# Mutating a minibinder against a plant TRAPP subunit 13 domain

The target is the trafficking protein particle complex subunit 13 N-terminal domain-containing protein from Rubroshorea leprosula, possibly just one domain of it. Its site consists mainly of beta strands, with neighbouring loops and a little helix.

Target sequence: MGLSGLLVLPQSFGAIYLGETFCSYISINNSSNYEVRDIIIKAEIQTERQRILLLDTSKSPVESIRAGGRYDFIVEHDVKELGAHTPVCTALYNDGDGERKYLPQFFKFIVSNPLSVRTKVRAVKVG

Starting binder, 63 residues: QKYKYFNKDGVYVFARLDVDENLFIALFLFPKSESEEEVRKLAKEISEEILKELEKERKKKKQ

Computed backbone of the complex, before any changes:
Amino acid sequence: MGLSGLLVLPQSFGAIYLGETFCSYISINNSSNYEVRDIIIKAEIQTERQRILLLDTSKSPVESIRAGGRYDFIVEHDVKELGAHTPVCTALYNDGDGERKYLPQFFKFIVSNPLSVRTKVRAVKVG
Amino acid sequence: QKYKYFNKDGVYVFARLDVDENLFIALFLFPKSESEEEVRKLAKEISEEILKELEKERKKKKQ
């Protein structure tokens, strides 16, 4: 249970500020020993007020991901709300035995307002 | 479940790992002003390192 042995990052960025556009680079990795096929990927961000669909490959599924391979994509989202934001990425796929499997992954980050002193001073002085 | 945090110029890395799952999903949150190429390189490096760690964990579990 120590802090060693794995590359694990907690959900902390210092602060994520209202009004910025953020990108999510999402990597779906096949860590099994066999190819997975017919992958339907959905990515959304849930906030206190809404759910924003960012990607849905239902009509054009990813054909396959080889063993040890990955499928990467970028989605953009404007940060227009304060508070908790929950990115959700799901994969629905056929495993090596042809069985349909479902993997949901949830992430979380918190959006804050900039400090008022920092906003006033830095906005005026930035060239 | 384990996560890697990398805070260089606003890049965050989130991953949940399970040795019994076929897939894992990693998310790299970054501002649009950051270089996509640098994030892609980081994503490749971290994903490859995670895959090696999962292989090690699976070997321990089988023994």
């Amino acid at each position: 249970m120590g802090l060693s042995g794995l590359l694990v990052l907690p959900q902390s960025f210092g602060a994520i500020y209202l009004g910025e556009t953020f990108c999510s680079y999402i990597s779906i990795n096949n860590s099994s020993n066999y190819e997975v096929r017919d992958i339907i990927i959905k990515a959304e961000i849930q906030t206190e007020r809404q759910r924003i669909l960012l990607l849905d490959t239902s009509k054009s599924p990813v054909e396959s991901i080889r063993a040890g391979g990955r499928y990467d994509f970028i989605v953009e989202h404007d940060v227009k709300e304060l508070g908790a934001h929950t990115p959700v990425c799901t994969a629905l796929y056929n495993d090596g035995d042809g069985e349909r499997k479902y993997l949901p992954q949830f992430f979380k980050f918190i959006v804050s307002n900039p400090l008022s002193v920092r906003t006033k001073v830095r906005a005026v002085k930035v060239g | 479940q384990k996560y890697k945090y990398f805070n260089k110029d606003g890049v965050y890395v989130f991953a949940r790992l399970d040795v019994d799952e076929n897939l894992f999903i990693a998310l790299f949150l970054f501002p649009k002003s950051e270089s996509e190429e640098e994030v892609r390189k980081l994503a490749k490096e971290i994903s490859e390192e995670i895959l090696k760690e999962l292989e090690k964990e699976r070997k321990k579990k089988k023994q």

No experiments stand behind these structures or binding outcomes; all are predictions. The binder's third strand paired with the target's Thr21 to Asn29 stretch, with a binder helix alongside. Each round mutated the working design, the best so far, and was compared with it. Residues are the binder's unless marked as the target's.

## Round 1: Glu36 to Trp, Glu49 to Ile, Arg58 to Asn

This variant was predicted to perform worse than the working design. Trp36 kept target Ile74 and removed a like-charge clash, while position 49 had no steady contact. Asn58 lost arginine's hydrogen bonds to target Ser31, a plausible cost, and the pose shifted.

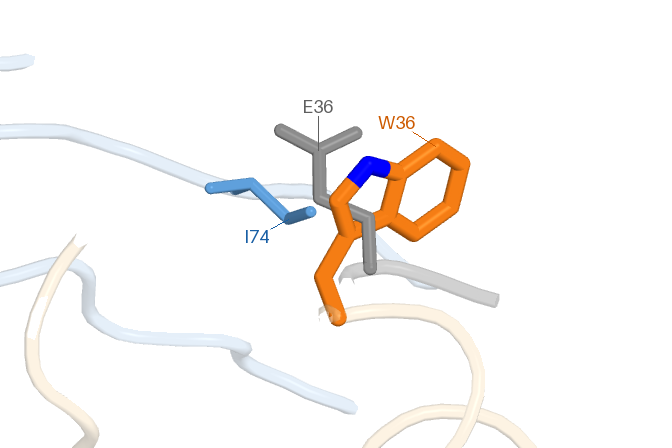
Glu36 to Trp beside target Ile74, with the old side chain gray, the new orange and target residues blue. Each close-up shows one of several predicted models, with close polar atoms joined by dashes; the description keeps to bonds found in a majority of the models.

## Round 2: Leu23 to Ala, Ala43 to Tyr

These changes sharply decreased predicted affinity. Leu23 had nestled against target Asn29, Asn30, Val36 and Tyr93, which alanine's methyl could not reach. Tyr43 added hydrogen bonds to target Ser27 and Asn29, but the pose moved and Asn22 left target Tyr93.

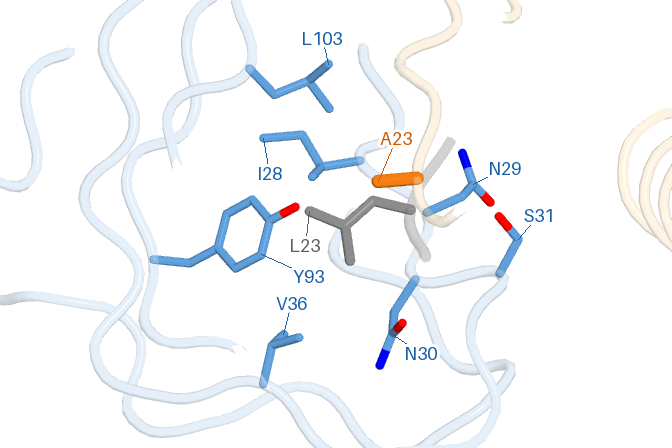
Leu23 to Ala near target Asn30, Val36 and Tyr93.

## Round 3: Ala26 to Val, Leu27 to Phe, Phe30 to Tyr

The predicted binding outlook was positive, and this became the working design. Phe27 traded target Ser24 for Cys89 and Gln105, keeping Ile26, Pro87 and Phe107. Its ring may have filled this largely nonpolar patch better. Val26 and Tyr30 kept their predecessors' contacts, though valine's preference for strands could also have helped.

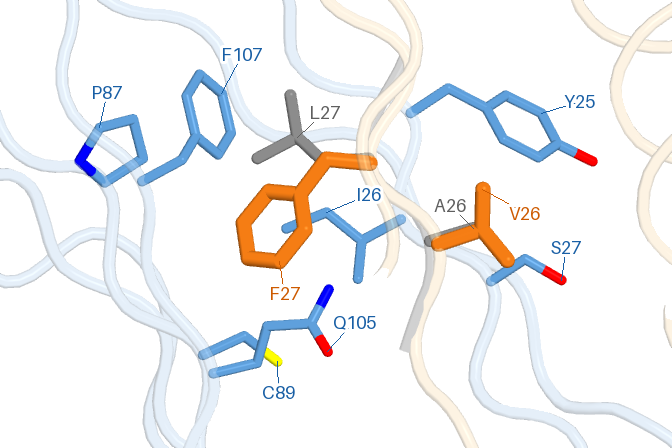
Leu27 to Phe and Ala26 to Val near target Ile26, Cys89 and Phe107.

## Round 4: Phe14 to Ile, Asn22 to Asp, Ile25 to Leu

Carrying these mutations, the binder was impaired in modelled binding, and its pose shifted. Ile14 lost target Phe107, and Leu25 lost target Leu103. Asp22 kept its hydrogen bonds but brought negative charge near target Asp95. Any of the three could have hurt.

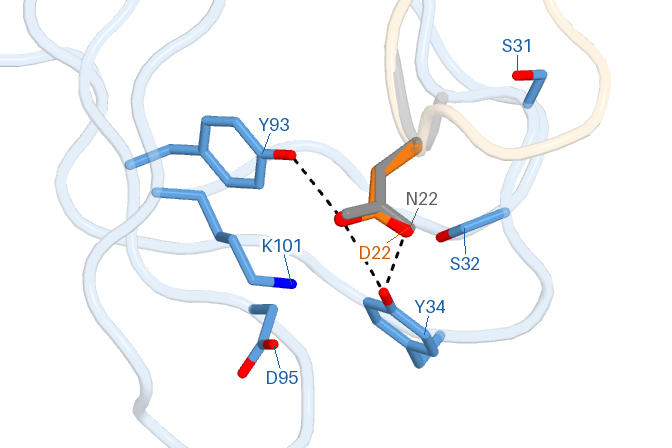
Asn22 to Asp near target Ser32, Tyr93 and Asp95.

## Round 5: Tyr5 to Phe, Phe14 to Tyr, Leu29 to Asn

This variant was predicted to perform on par with the working design and was not kept. In a shifted pose, Phe5 swapped target Leu7 for Leu9, and Tyr14 hydrogen-bonded to target Phe13's backbone. Asn29 gave up target Phe109 for a hydrogen bond to target Ser24. Gains and losses may have cancelled.

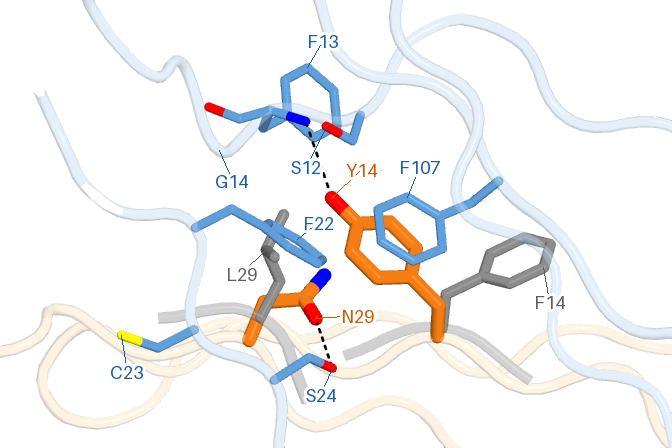
Leu29 to Asn and Phe14 to Tyr near target Phe13, Ser24 and Phe107.

## Round 6: Glu21 to Leu, Leu23 to Ala, Phe24 to His

These changes decreased computed affinity. Leu21 only grazed target Leu103, and Ala23 retained only target Tyr93. His24 replaced packing against target Asn29 and Ser31 with extra hydrogen bonds, which apparently did not make up for the thinner packing.

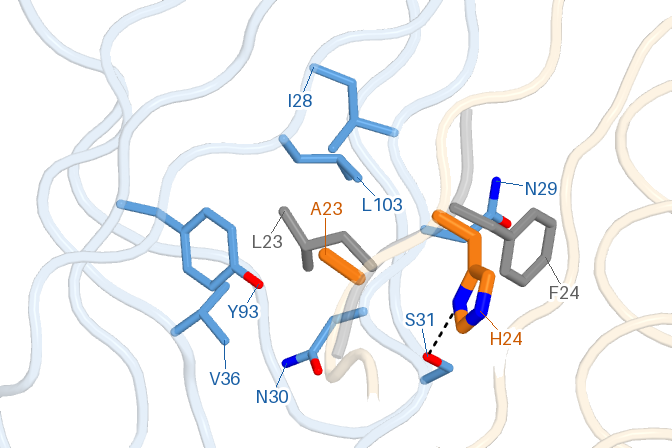
Leu23 to Ala and Phe24 to His near target Asn29, Ser31 and Tyr93.

## Round 7: Phe24 to His, Phe28 to Ser, Ser47 to Gln

The predicted outlook was strongly negative. His24 behaved as before, and Gln47 kept serine's hydrogen bonds. Ser28 preserved the strand pairing but no longer rested against target Tyr25. Losing two packing rings together seems the likeliest explanation.

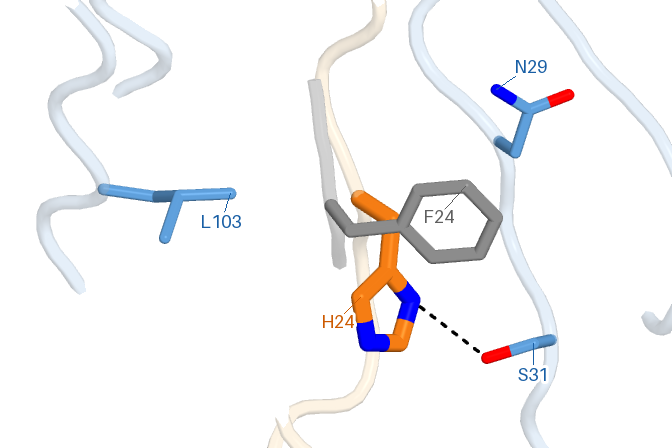
Phe24 to His beside target Asn29 and Ser31.

## Round 8: Lys2 to Leu, Tyr12 to Phe, Arg58 to Met

With these mutations, modelled binding was impaired. Leu2 lost target Leu3. Lacking a hydroxyl, Phe12 dropped the hydrogen bond to target Ser12 and moved from target Phe13 to Leu7, Leu9 and Phe107. Met58 could not replace arginine's hydrogen bonds to target Ser31.

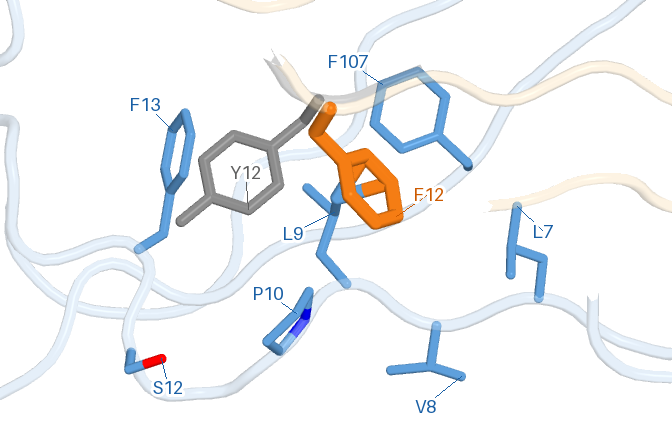
Tyr12 to Phe among target Leu7, Leu9, Phe13 and Phe107.

## Round 9: Leu29 to Asn, Lys56 to Arg

This variant was predicted to outperform the working design and replaced it. Asn29 lost target Phe109 but kept Phe22 and Phe107, reached Phe13 and hydrogen-bonded to Ser24. A neutral amide may suit this spot, where a hydroxyl sits among aromatic rings. Position 56 had no steady contact either way, though an indirect contribution remains possible.

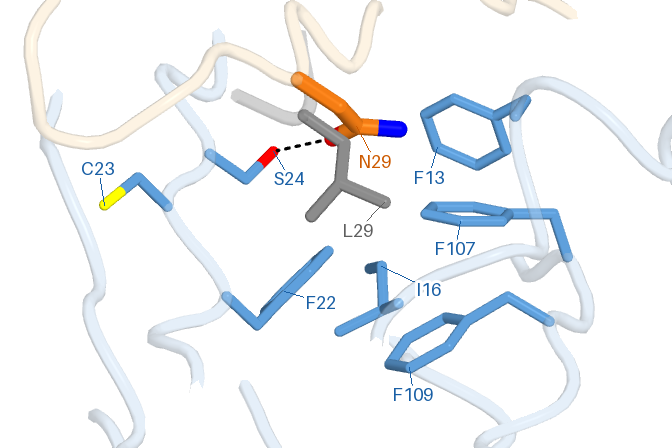
Leu29 to Asn near target Phe13, Phe22, Ser24 and Phe107.

## Round 10: Phe28 to Val, Lys32 to Phe

These changes lowered predicted affinity. Val28 lost the packing against target Tyr25. Phe32 still touched target Thr21 and Cys23 but could not form lysine's salt bridge with target Glu76. Either loss could account for the drop.

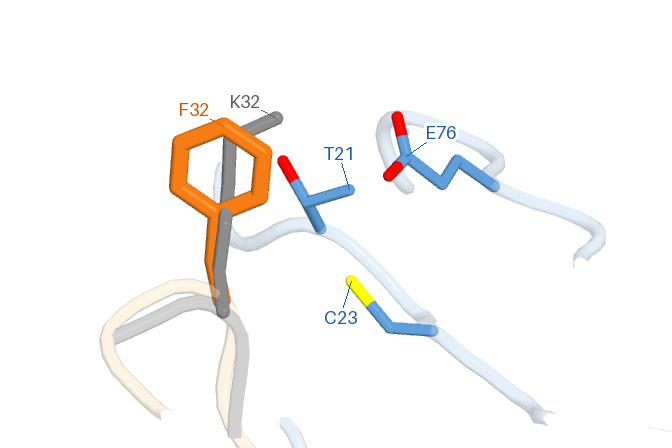
Lys32 to Phe near target Thr21, Cys23 and Glu76.

## Round 11: Tyr5 to Phe, Phe14 to Tyr

The computed outlook was negative. Phe5 left target Leu9 and Pro10, while Tyr14 kept target Phe107 but lost Leu7 and Gln105. This suggests the pair had masked a benefit from Asn29 in round 5.

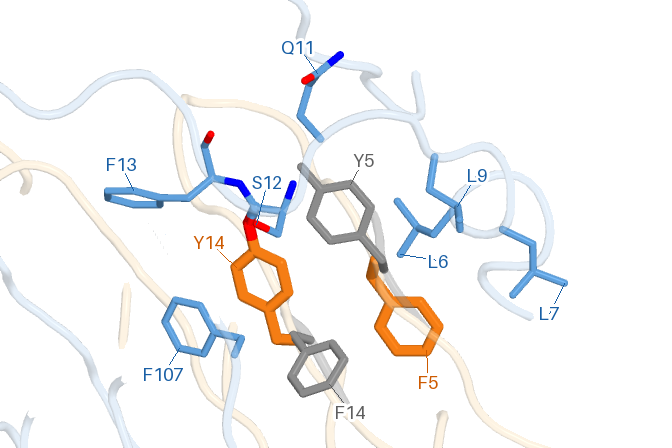
Phe14 to Tyr and Tyr5 to Phe near target Leu7, Leu9 and Phe107.

## Round 12: Tyr12 to Arg, Leu23 to Ile, Arg40 to Asn

Carrying these mutations, the binder was about unchanged in predicted binding, so the working design stayed. Arg12 lost target Phe13. Ile23 kept target Asn29 and Tyr93, exchanging Asn30 and Val36 for Leu103. Asn40 added a hydrogen bond to target Tyr25, perhaps offsetting the losses.

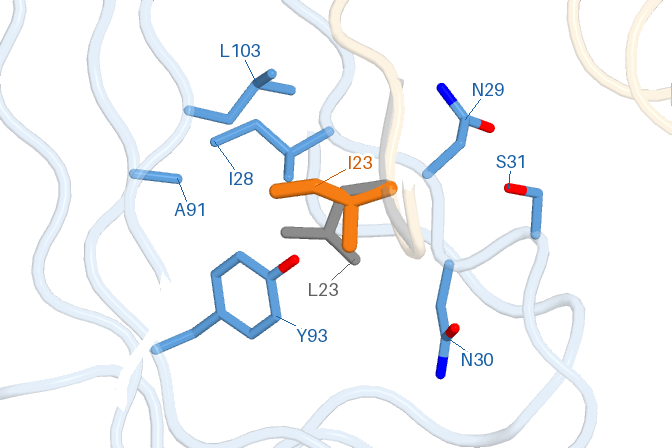
Leu23 to Ile near target Asn29, Tyr93 and Leu103.

## Round 13: Ile25 to Thr, Leu51 to Glu

This variant was predicted to perform far worse than the working design. Thr25 hydrogen-bonded to target Gln105 and reached Phe107 but lost Leu103. The pose shifted, and Phe27 left target Cys89 and Gln105. A hydroxyl probably suited this greasy patch poorly, although Glu51, still against target Ser31, may have contributed.

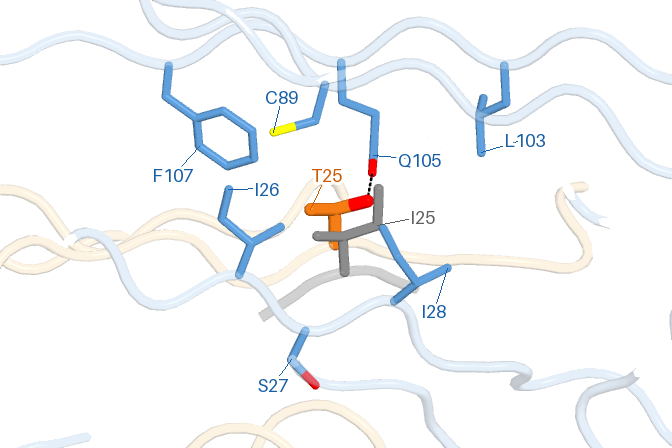
Ile25 to Thr near target Ile28, Cys89, Leu103 and Gln105.

## Round 14: Leu23 to Phe, Asn29 to Glu, Lys32 to Leu

These changes greatly decreased modelled affinity. Phe23 additionally touched target Ile28 and Ile65, but Asn22 lost target Tyr93, possibly through crowding. Glu29 kept only target Phe22, and Leu32 gave up the salt bridge to target Glu76.

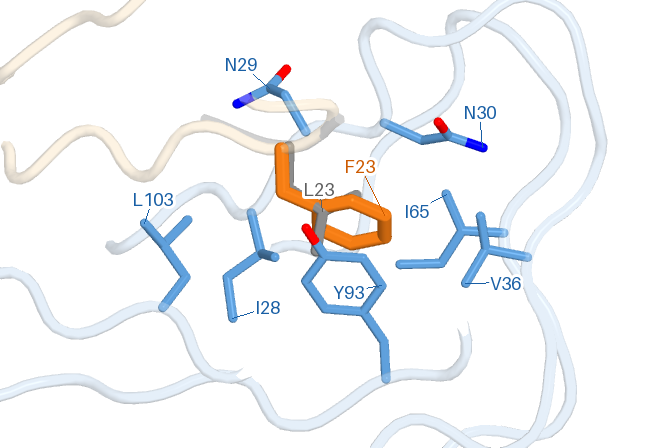
Leu23 to Phe among target Ile28, Val36, Ile65 and Tyr93.

## Round 15: Phe24 to Leu, Val39 to Ile, Arg58 to Glu

The predicted outlook was strongly negative. Ile39 still met target Tyr25. Leu24 kept the backbone pairing but lost the ring's packing against target Asn29 and Ser31, and Glu58 lost target Ser31 altogether. Stripping two supports from one loop was probably costly.

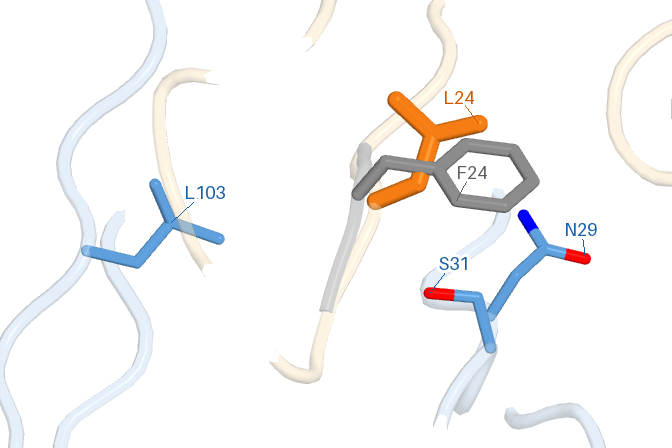
Phe24 to Leu beside target Asn29 and Ser31.

## Round 16: Arg16 to Phe, Leu23 to Met, Asn29 to Asp

With these mutations, computed binding was impaired. Phe16 and Met23 kept the old contacts, and Asp29 lost only target Phe13. Contacts explain little here, though a negative charge among aromatic rings may have been unfavorable.

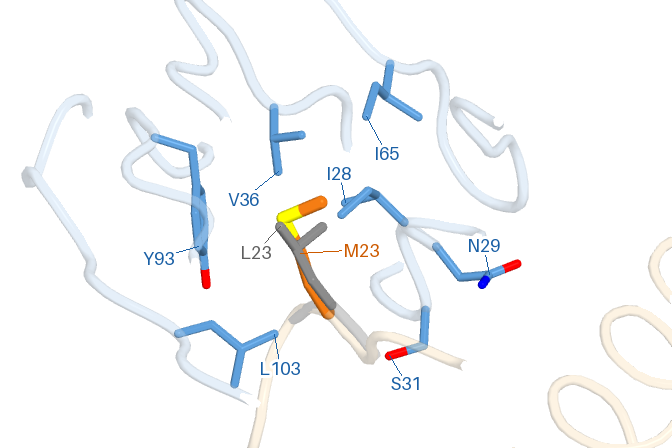
Leu23 to Met near target Asn29, Val36 and Tyr93.

## Round 17: Tyr12 to Val, Ala15 to His

This variant was predicted to perform far worse than the working design. Val12 lost target Phe13, while His15 packed against target Val8 and bonded to its backbone in a shifted pose. Since round 12 tolerated losing the Phe13 contact, the added bulk at position 15 is a reasonable suspect.

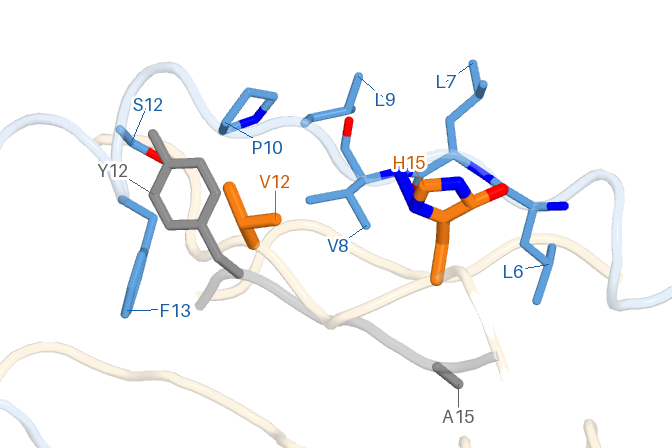
Ala15 to His and Tyr12 to Val near target Val8 and Phe13, with the old binder laid onto the new pose.

## The final design

The best design came from round 9 and carried Ala26 to Val, Leu27 to Phe, Leu29 to Asn, Phe30 to Tyr and Lys56 to Arg. It was predicted to bind far better than the start, with a confidently modelled interface.

Final sequence: QKYKYFNKDGVYVFARLDVDENLFIVFFNYPKSESEEEVRKLAKEISEEILKELERERKKKKQ

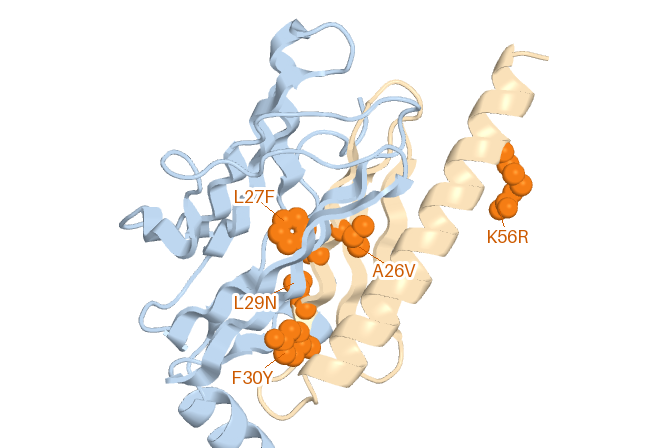
The final complex, target pale blue and binder pale orange, with side chains that differ from the start as orange spheres.

## What this target wants

The predictions favor a strand paired with the target through the backbones of positions 22, 24, 26, 28 and 30. Its preferred side chains were a medium aliphatic at 23 against target Tyr93, isoleucine at 25 and phenylalanine at 27 near target Cys89, and phenylalanines at 24 and 28 against target Ser31 and Tyr25. Around these, they favor Tyr5 and Phe14 for packing, neutral amides at 22 and 29, Lys32 facing target Glu76, and Arg58 bonding to target Ser31.

They disfavor acids at 22 and 29, alanine or phenylalanine at 23, threonine at 25, and trading core packing for extra hydrogen bonds. Because mutations always came in groups, each single-position preference remains an inference.